Interviewer: What is the target?

Designer: Ribosomal RNA large subunit methyltransferase H, from Flavobacteriales.

Interviewer: We start from a 66-residue minibinder.

Target sequence: MNINLIVIGKTDQAAIKTLIADYKKRINHFAKFSILEIPDVRVSKKTSTKEQKRLEAEELEKYIDKSHITILLDEKGKEYTSQQFAQLLQKQMNTGIKTLNFIIGGPFGFDQRFYDAKYPQLAFSKMTFSHQMIRIFVTEQIYRGFTILNNLPYHHN

Starting binder: QLPISYFNVELQYKAFMRMMLREAEDIIEEGKVNGEDPKEEIEELLKLGAAVIEELLEEVKKEANQ

Predicted complex (target, then binder):
Amino acid sequence: MNINLIVIGKTDQAAIKTLIADYKKRINHFAKFSILEIPDVRVSKKTSTKEQKRLEAEELEKYIDKSHITILLDEKGKEYTSQQFAQLLQKQMNTGIKTLNFIIGGPFGFDQRFYDAKYPQLAFSKMTFSHQMIRIFVTEQIYRGFTILNNLPYHHN
Amino acid sequence: QLPISYFNVELQYKAFMRMMLREAEDIIEEGKVNGEDPKEEIEELLKLGAAVIEELLEEVKKEANQ
């Protein structure tokens, strides 16, 4: 199974990038994992939040296929423990579908079209994180899910 | 805006520091199992963690200036 983390904007902070790359390397021992960094949309002071979300949605949709499993990472989503998330990963792997996408929205969340499409929504935490820091935590949580599935000593409950 | 940004920074630091503590515990435990001295790996973890904290602070400054 191919697992993609799709984010808006580049990870341009050196230490954050290094830490994410380390977790990505660890995940790749279990599954093919990629981080897809979509370029920021061009906005001005005249651009509404609704218009920015619309532009972001148009870019995000280029990476989504109806044959994929796509999950929104959204604080409004169902909150999962690491154990529950590990079981989610296992369930998706058992489907035979080859591609699983996790999407982090832009600073204002997702355009309404994504909610209307009824993609599953997950929250790893109800806390608000910066867009760079959330990438660390999501990537670490994916790694943790695989350690649980493989009975590795990393996860401590 | 600054009070909200300050509170958000504290929460992010706490979450990040808990993650770093778990990493340090794993390095120490692996050292016990493998008979390896964890010192160098812990030092590298602390250096990386400090750099991430600095980068978070820089990001918060950018948000405060919007």

Where does it sit?

Designer: Its two helices cover target helix residues around A15, L19, Y23, M133 and F137, plus loops around S130 and Y154. Every structure here, and every verdict on binding, is computed rather than measured. Each step is compared with the template, the best design so far.

Interviewer: Binder V52 rests on target A15 and I16, and binder L56 on target M133. What happens with V52F/L56F?

Designer: Predicted binding decreases sharply, with no reliable placement. Two added rings may crowd the interface.

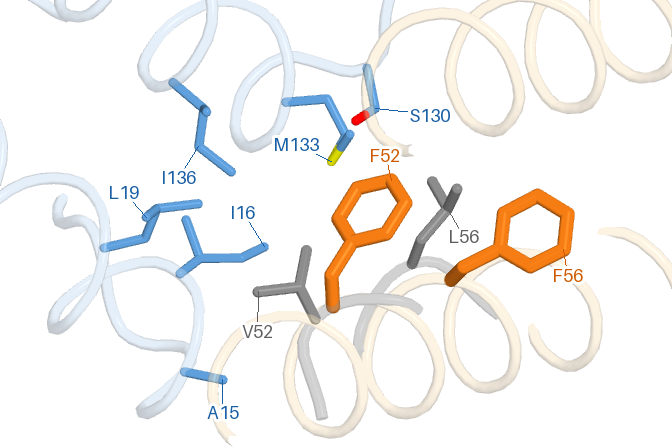
V52F/L56F overlaid on the template pose near target I16 and M133, with old side chains gray, new ones orange and target residues blue. Here and below, any dashes link polar atoms that lie close in one sampled model; a bond that most other predictions lack is treated as absent in the text.

Interviewer: Would L2P/L56F be worse or better? Binder L2 has no steady contact, and L56 meets target M133.

Designer: Better, in the prediction, so this becomes the template. F56 covers target S130 and M133, although binder E59 loses target Q132. P2 stays unengaged. The ring seems to fit here, suggesting V52F was the earlier problem.

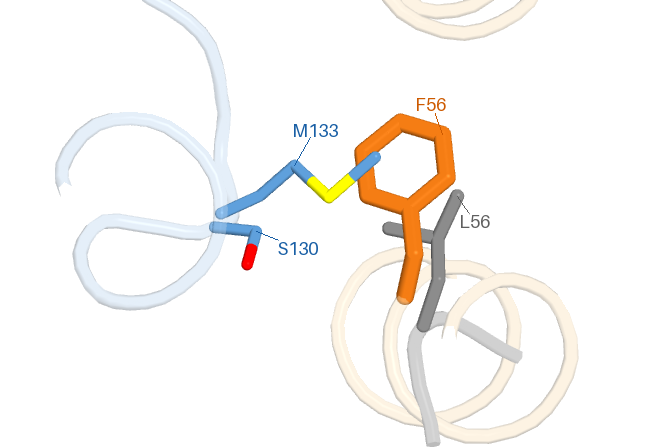
L56F beside target S130 and M133.

Interviewer: Binder Q12 grazes target T128, M133 and F137, while R22 lies against target H156, near the like-charged R144. Does Q12D/R22V compromise recognition?

Designer: Yes, severely, in the model, which finds no convincing pose. Aspartate may put charge too near hydrophobic residues, and valine lacks arginine's reach.

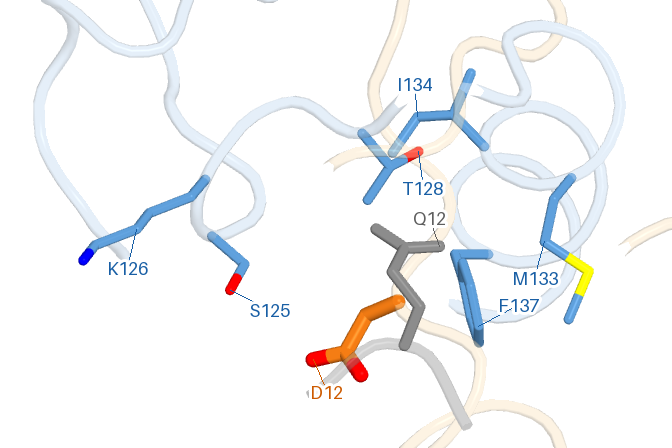
Q12D overlaid on the template pose near target T128, M133 and F137.

Interviewer: Binder E55 hydrogen-bonds to the target backbone at A14, A15 and I16; E63 has no steady partner. What is E55S/E63P likely to do?

Designer: Likely diminish binding greatly. S55 bonds to target Q13, but the backbone bonds disappear, probably because serine is too short. Proline may also disturb the binder's helix.

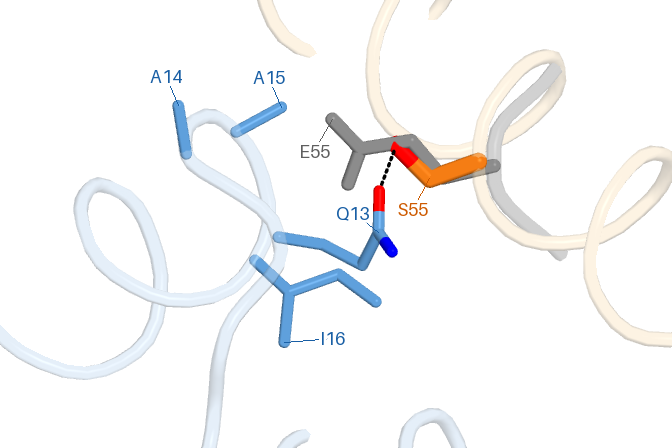
E55S beside target Q13 through I16.

Interviewer: Is binding lower or higher after E55Q/E63G, at those same positions?

Designer: Far lower, as predicted, and the placement is uncertain. Glutamine keeps the length but loses a charge suited to backbone amides at a helix's start. Glycine could also loosen the binder.

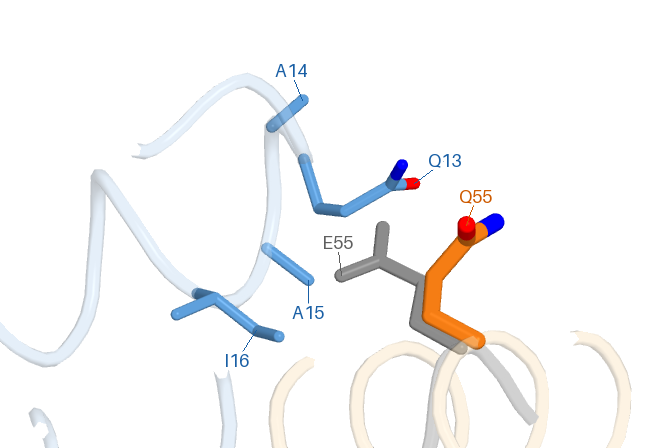
E55Q beside target Q13 through I16.

Interviewer: Binder F16 sits against target L19 and M133, and E59 skims target S130. What happens with F16W/E59D?

Designer: Computed binding drops steeply, with no dependable pose. Tryptophan may be too bulky, though shortening E59 could contribute.

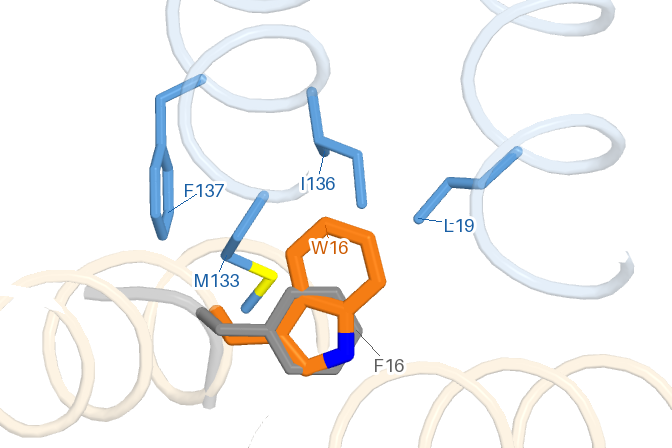
F16W overlaid on the template pose near target L19 and M133.

Interviewer: Would F16Y/V60Y be worse or better? It changes that same ring, plus binder V60, which has no steady contact.

Designer: Much worse, by prediction, with no settled placement. A hydroxyl may suit this hydrophobic patch poorly, but V60Y cannot be excluded.

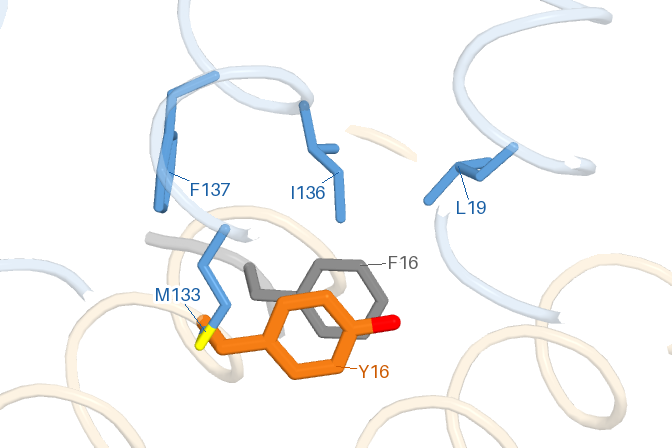
F16Y near target L19, M133 and F137.

Interviewer: Binder V52 touches target A15 and I16, and F56 touches target S130 and M133. Does V52G/F56Y compromise recognition?

Designer: Yes, the model predicts a large loss and cannot place the binder firmly. Glycine probably leaves a gap and weakens the helix, while tyrosine's hydroxyl may lack a partner.

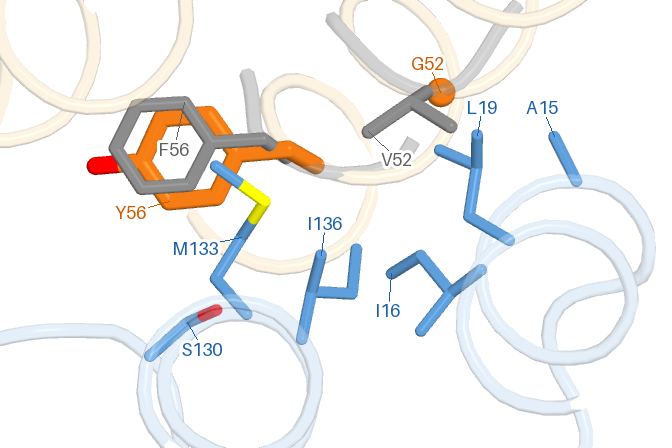
V52G/F56Y near target A15, I16, S130 and M133.

Interviewer: What is E55R/E59D likely to do? Binder E55 holds the target backbone, and E59 brushes target S130.

Designer: Likely diminish binding drastically; no trustworthy pose emerges. Arginine cannot accept the hydrogen bonds that glutamate apparently does, though E59D's share is unknown.

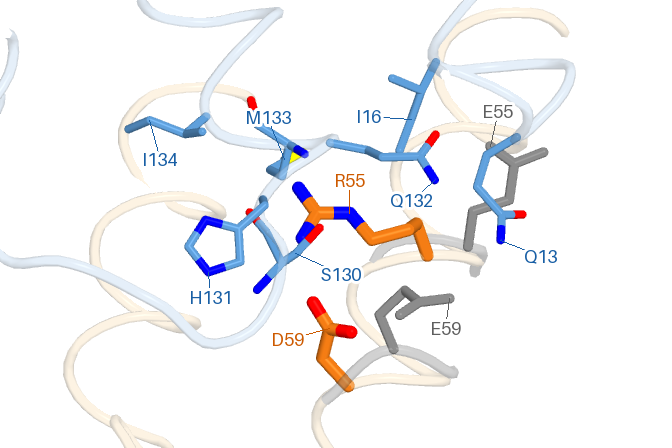
E55R/E59D overlaid on the template pose near target Q13, I16 and S130.

Interviewer: Binder Q12 lightly meets target T128, M133 and F137, and M20 contacts target L19. Lower or higher after Q12L/M20Y?

Designer: Predicted binding is much lower, with the pose unresolved. Leucine gives up glutamine's capacity for hydrogen bonds, and tyrosine may crowd target L19.

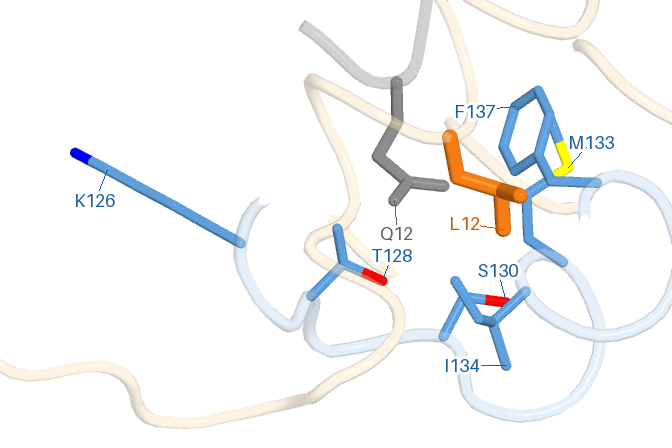
Q12L overlaid on the template pose near target T128, S130 and F137.

Interviewer: Binder Y6 has no steady contact, while L48 lies across target A15, T18 and L19. What happens with Y6G/L48Q?

Designer: Expected binding decreases markedly. Q48 keeps only target L19, suggesting this patch prefers a nonpolar partner. G6 stays unengaged but might destabilize its helix.

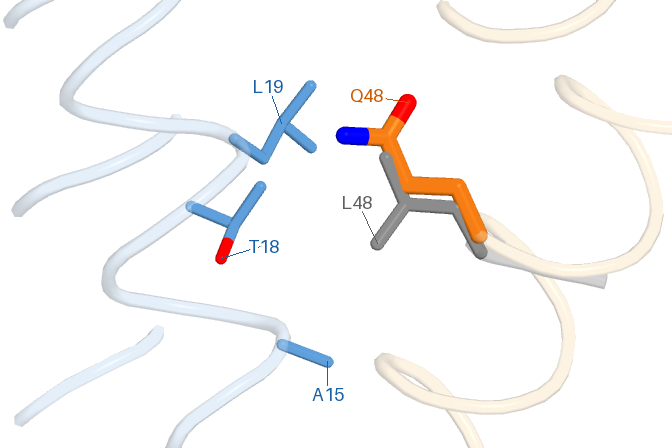
L48Q beside target A15, T18 and L19.

Interviewer: Would F7L/V52A be worse or better? Binder F7 has no steady partner, and V52 meets target A15 and I16.

Designer: Worse, computationally. L7 stays unengaged, and A52 only grazes target A15, I16, L19 and M133. Alanine seems too small to fill the space.

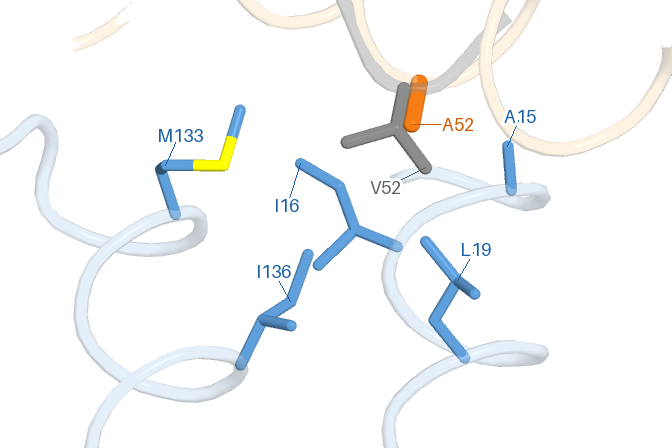
V52A near target A15, I16, L19 and M133.

Interviewer: Binder L11 currently lacks a steady contact, and E55 bonds to the target backbone. Does L11V/E55K compromise recognition?

Designer: Yes, heavily, in a prediction with no clear pose. Like the other replacements for E55, lysine removes the carboxylate, their likely common weakness.

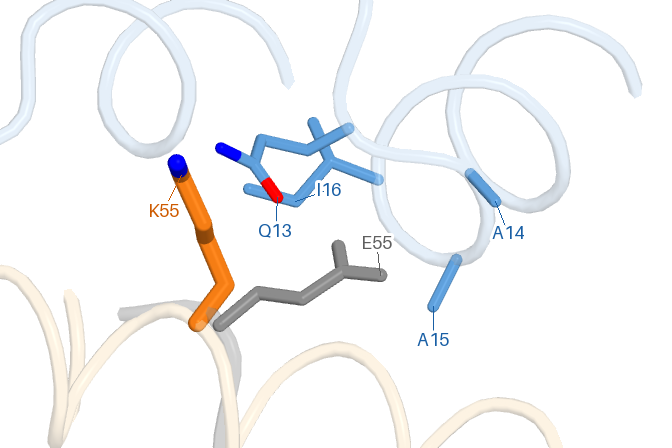
E55K overlaid on the template pose near target Q13 through I16.

Interviewer: Binder E23 hydrogen-bonds to target Y23 and forms a salt bridge with target R26; E59 skims target S130. What is E23K/E59M likely to do?

Designer: Likely diminish binding substantially, leaving no credible placement. Lysine would face a positive arginine, presumably turning attraction into repulsion. E59M's effect is unclear.

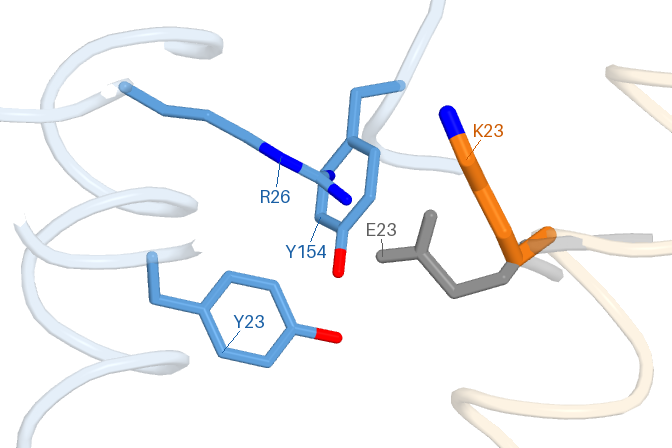
E23K overlaid on the template pose near target Y23, R26 and Y154.

Interviewer: Binder N8 brushes target T128, and binder A15 touches target F137. Lower or higher after N8D/A15M?

Designer: Higher, by prediction, and both changes enter the template. D8 hydrogen-bonds to the backbone of target T128, and M15 spans target M127, F129 and F137. Binder Q12 gains target M127, while binder M19 loses target F137. Methionine seems to fill spare hydrophobic space, but either change could be responsible.

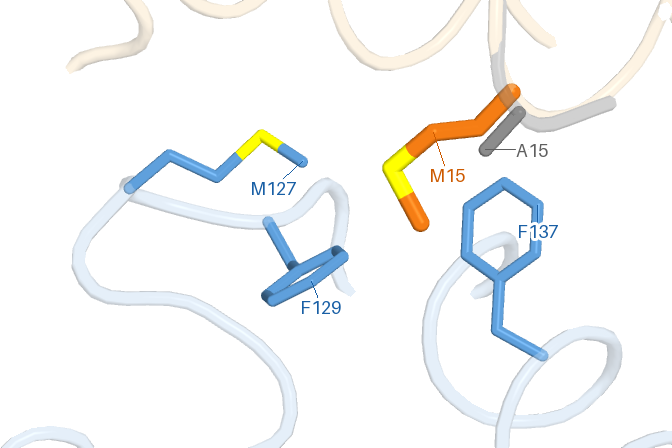
A15M beside target M127, F129 and F137.

Interviewer: Binder M19 contacts target Y23, I136 and E140, and D26 grazes target P153, Y154 and H156. What happens with M19A/D26M?

Designer: Modelled binding decreases sharply, without a firm pose. Alanine probably leaves a hollow in the middle of the interface.

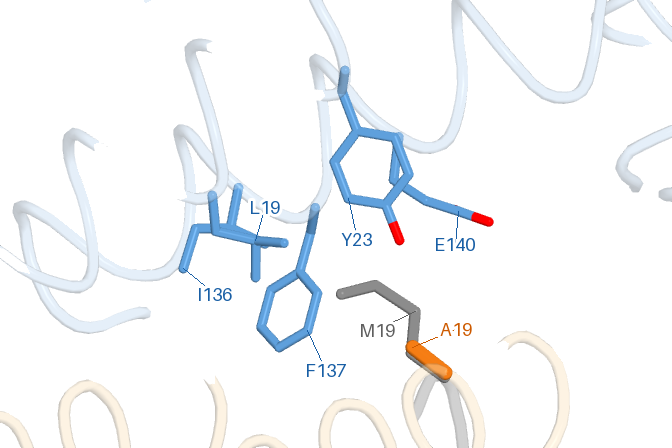
M19A overlaid on the template pose near target Y23, I136 and E140.

Interviewer: Would L11M/D26M be worse or better? Binder L11 now touches target M127, and D26 has those same light contacts.

Designer: Better, as computed, giving a new template. M11 keeps target M127, and M26 settles against target P153 and Y154, whose rings plausibly suit a nonpolar partner. Binder M19 regains target F137, and R22 bonds to the backbone of target Y154. That points to M19A as the previous step's problem.

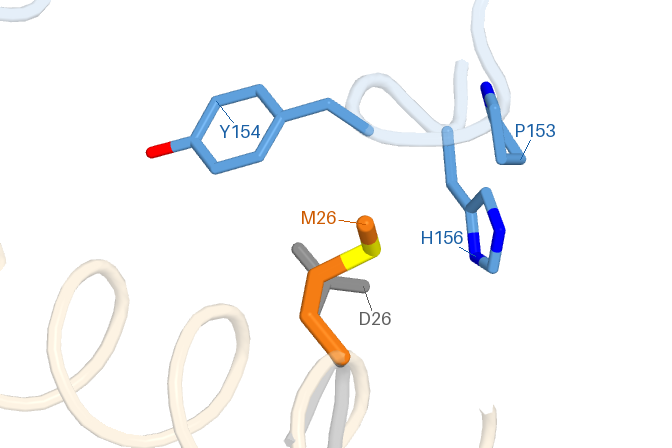
D26M beside target P153, Y154 and H156.

Interviewer: Binder M19 now meets target Y23, I136, F137 and E140, while E29 has no steady contact. Does M19A/E29Y compromise recognition?

Designer: Yes, predicted recognition suffers. A19 only skims target Y23, and Y29 hardly reaches target P153. Methionine's length again seems to matter.

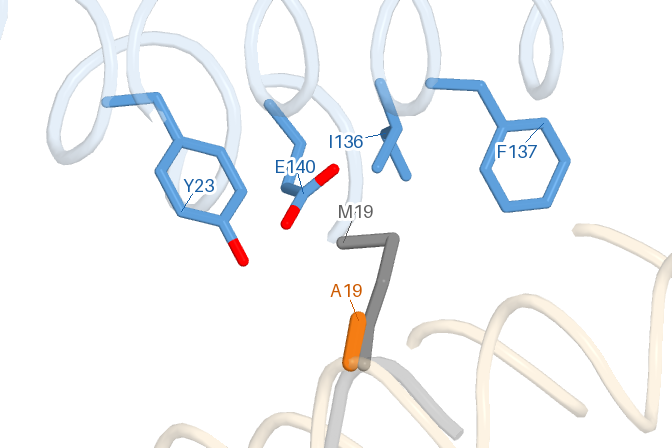
M19A near target Y23, I136, F137 and E140.

Interviewer: Which design is best overall?

Designer: The one carrying L2P/N8D/L11M/A15M/D26M/L56F. It is predicted to bind far better than the start, with a confidently modelled interface.

Its sequence: QPPISYFDVEMQYKMFMRMMLREAEMIIEEGKVNGEDPKEEIEELLKLGAAVIEEFLEEVKKEANQ

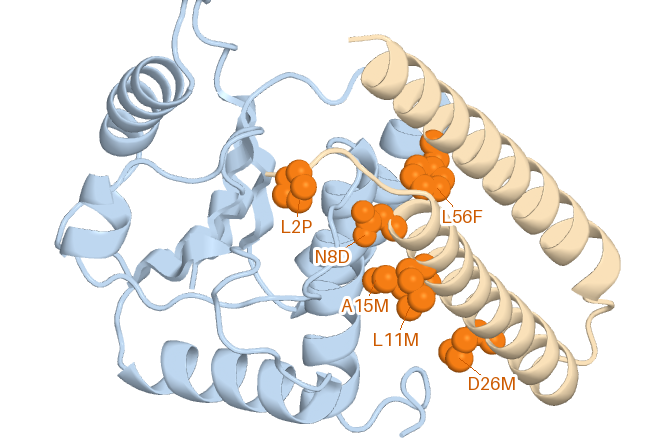
The final complex, with target pale blue, binder pale orange and changed side chains as orange spheres.

Interviewer: What does this target want from a binder?

Designer: The predictions favor a closely fitted hydrophobic center. Binder M11 and M15 cover target M127, with M15 reaching F129 and F137. Binder F16 and M19 fill the space by target L19, Y23, I136 and F137. Binder L48, V52 and F56 cover target A15, I16 and M133, and M26 meets target P153 and Y154.

Around that, they favor well-placed polar groups: binder E55 at the target's A14 to I16 backbone, E23 opposite target R26, D8 and Q12 along the target's T128 loop, and R22 and E59 by target Y154 and S130, respectively.

They argue against replacing binder E55, reversing the charge at 23, shrinking 19, enlarging 16, making 48 polar, or moving 52 far from valine's size. Because the changes came in pairs, each of these preferences remains an inference.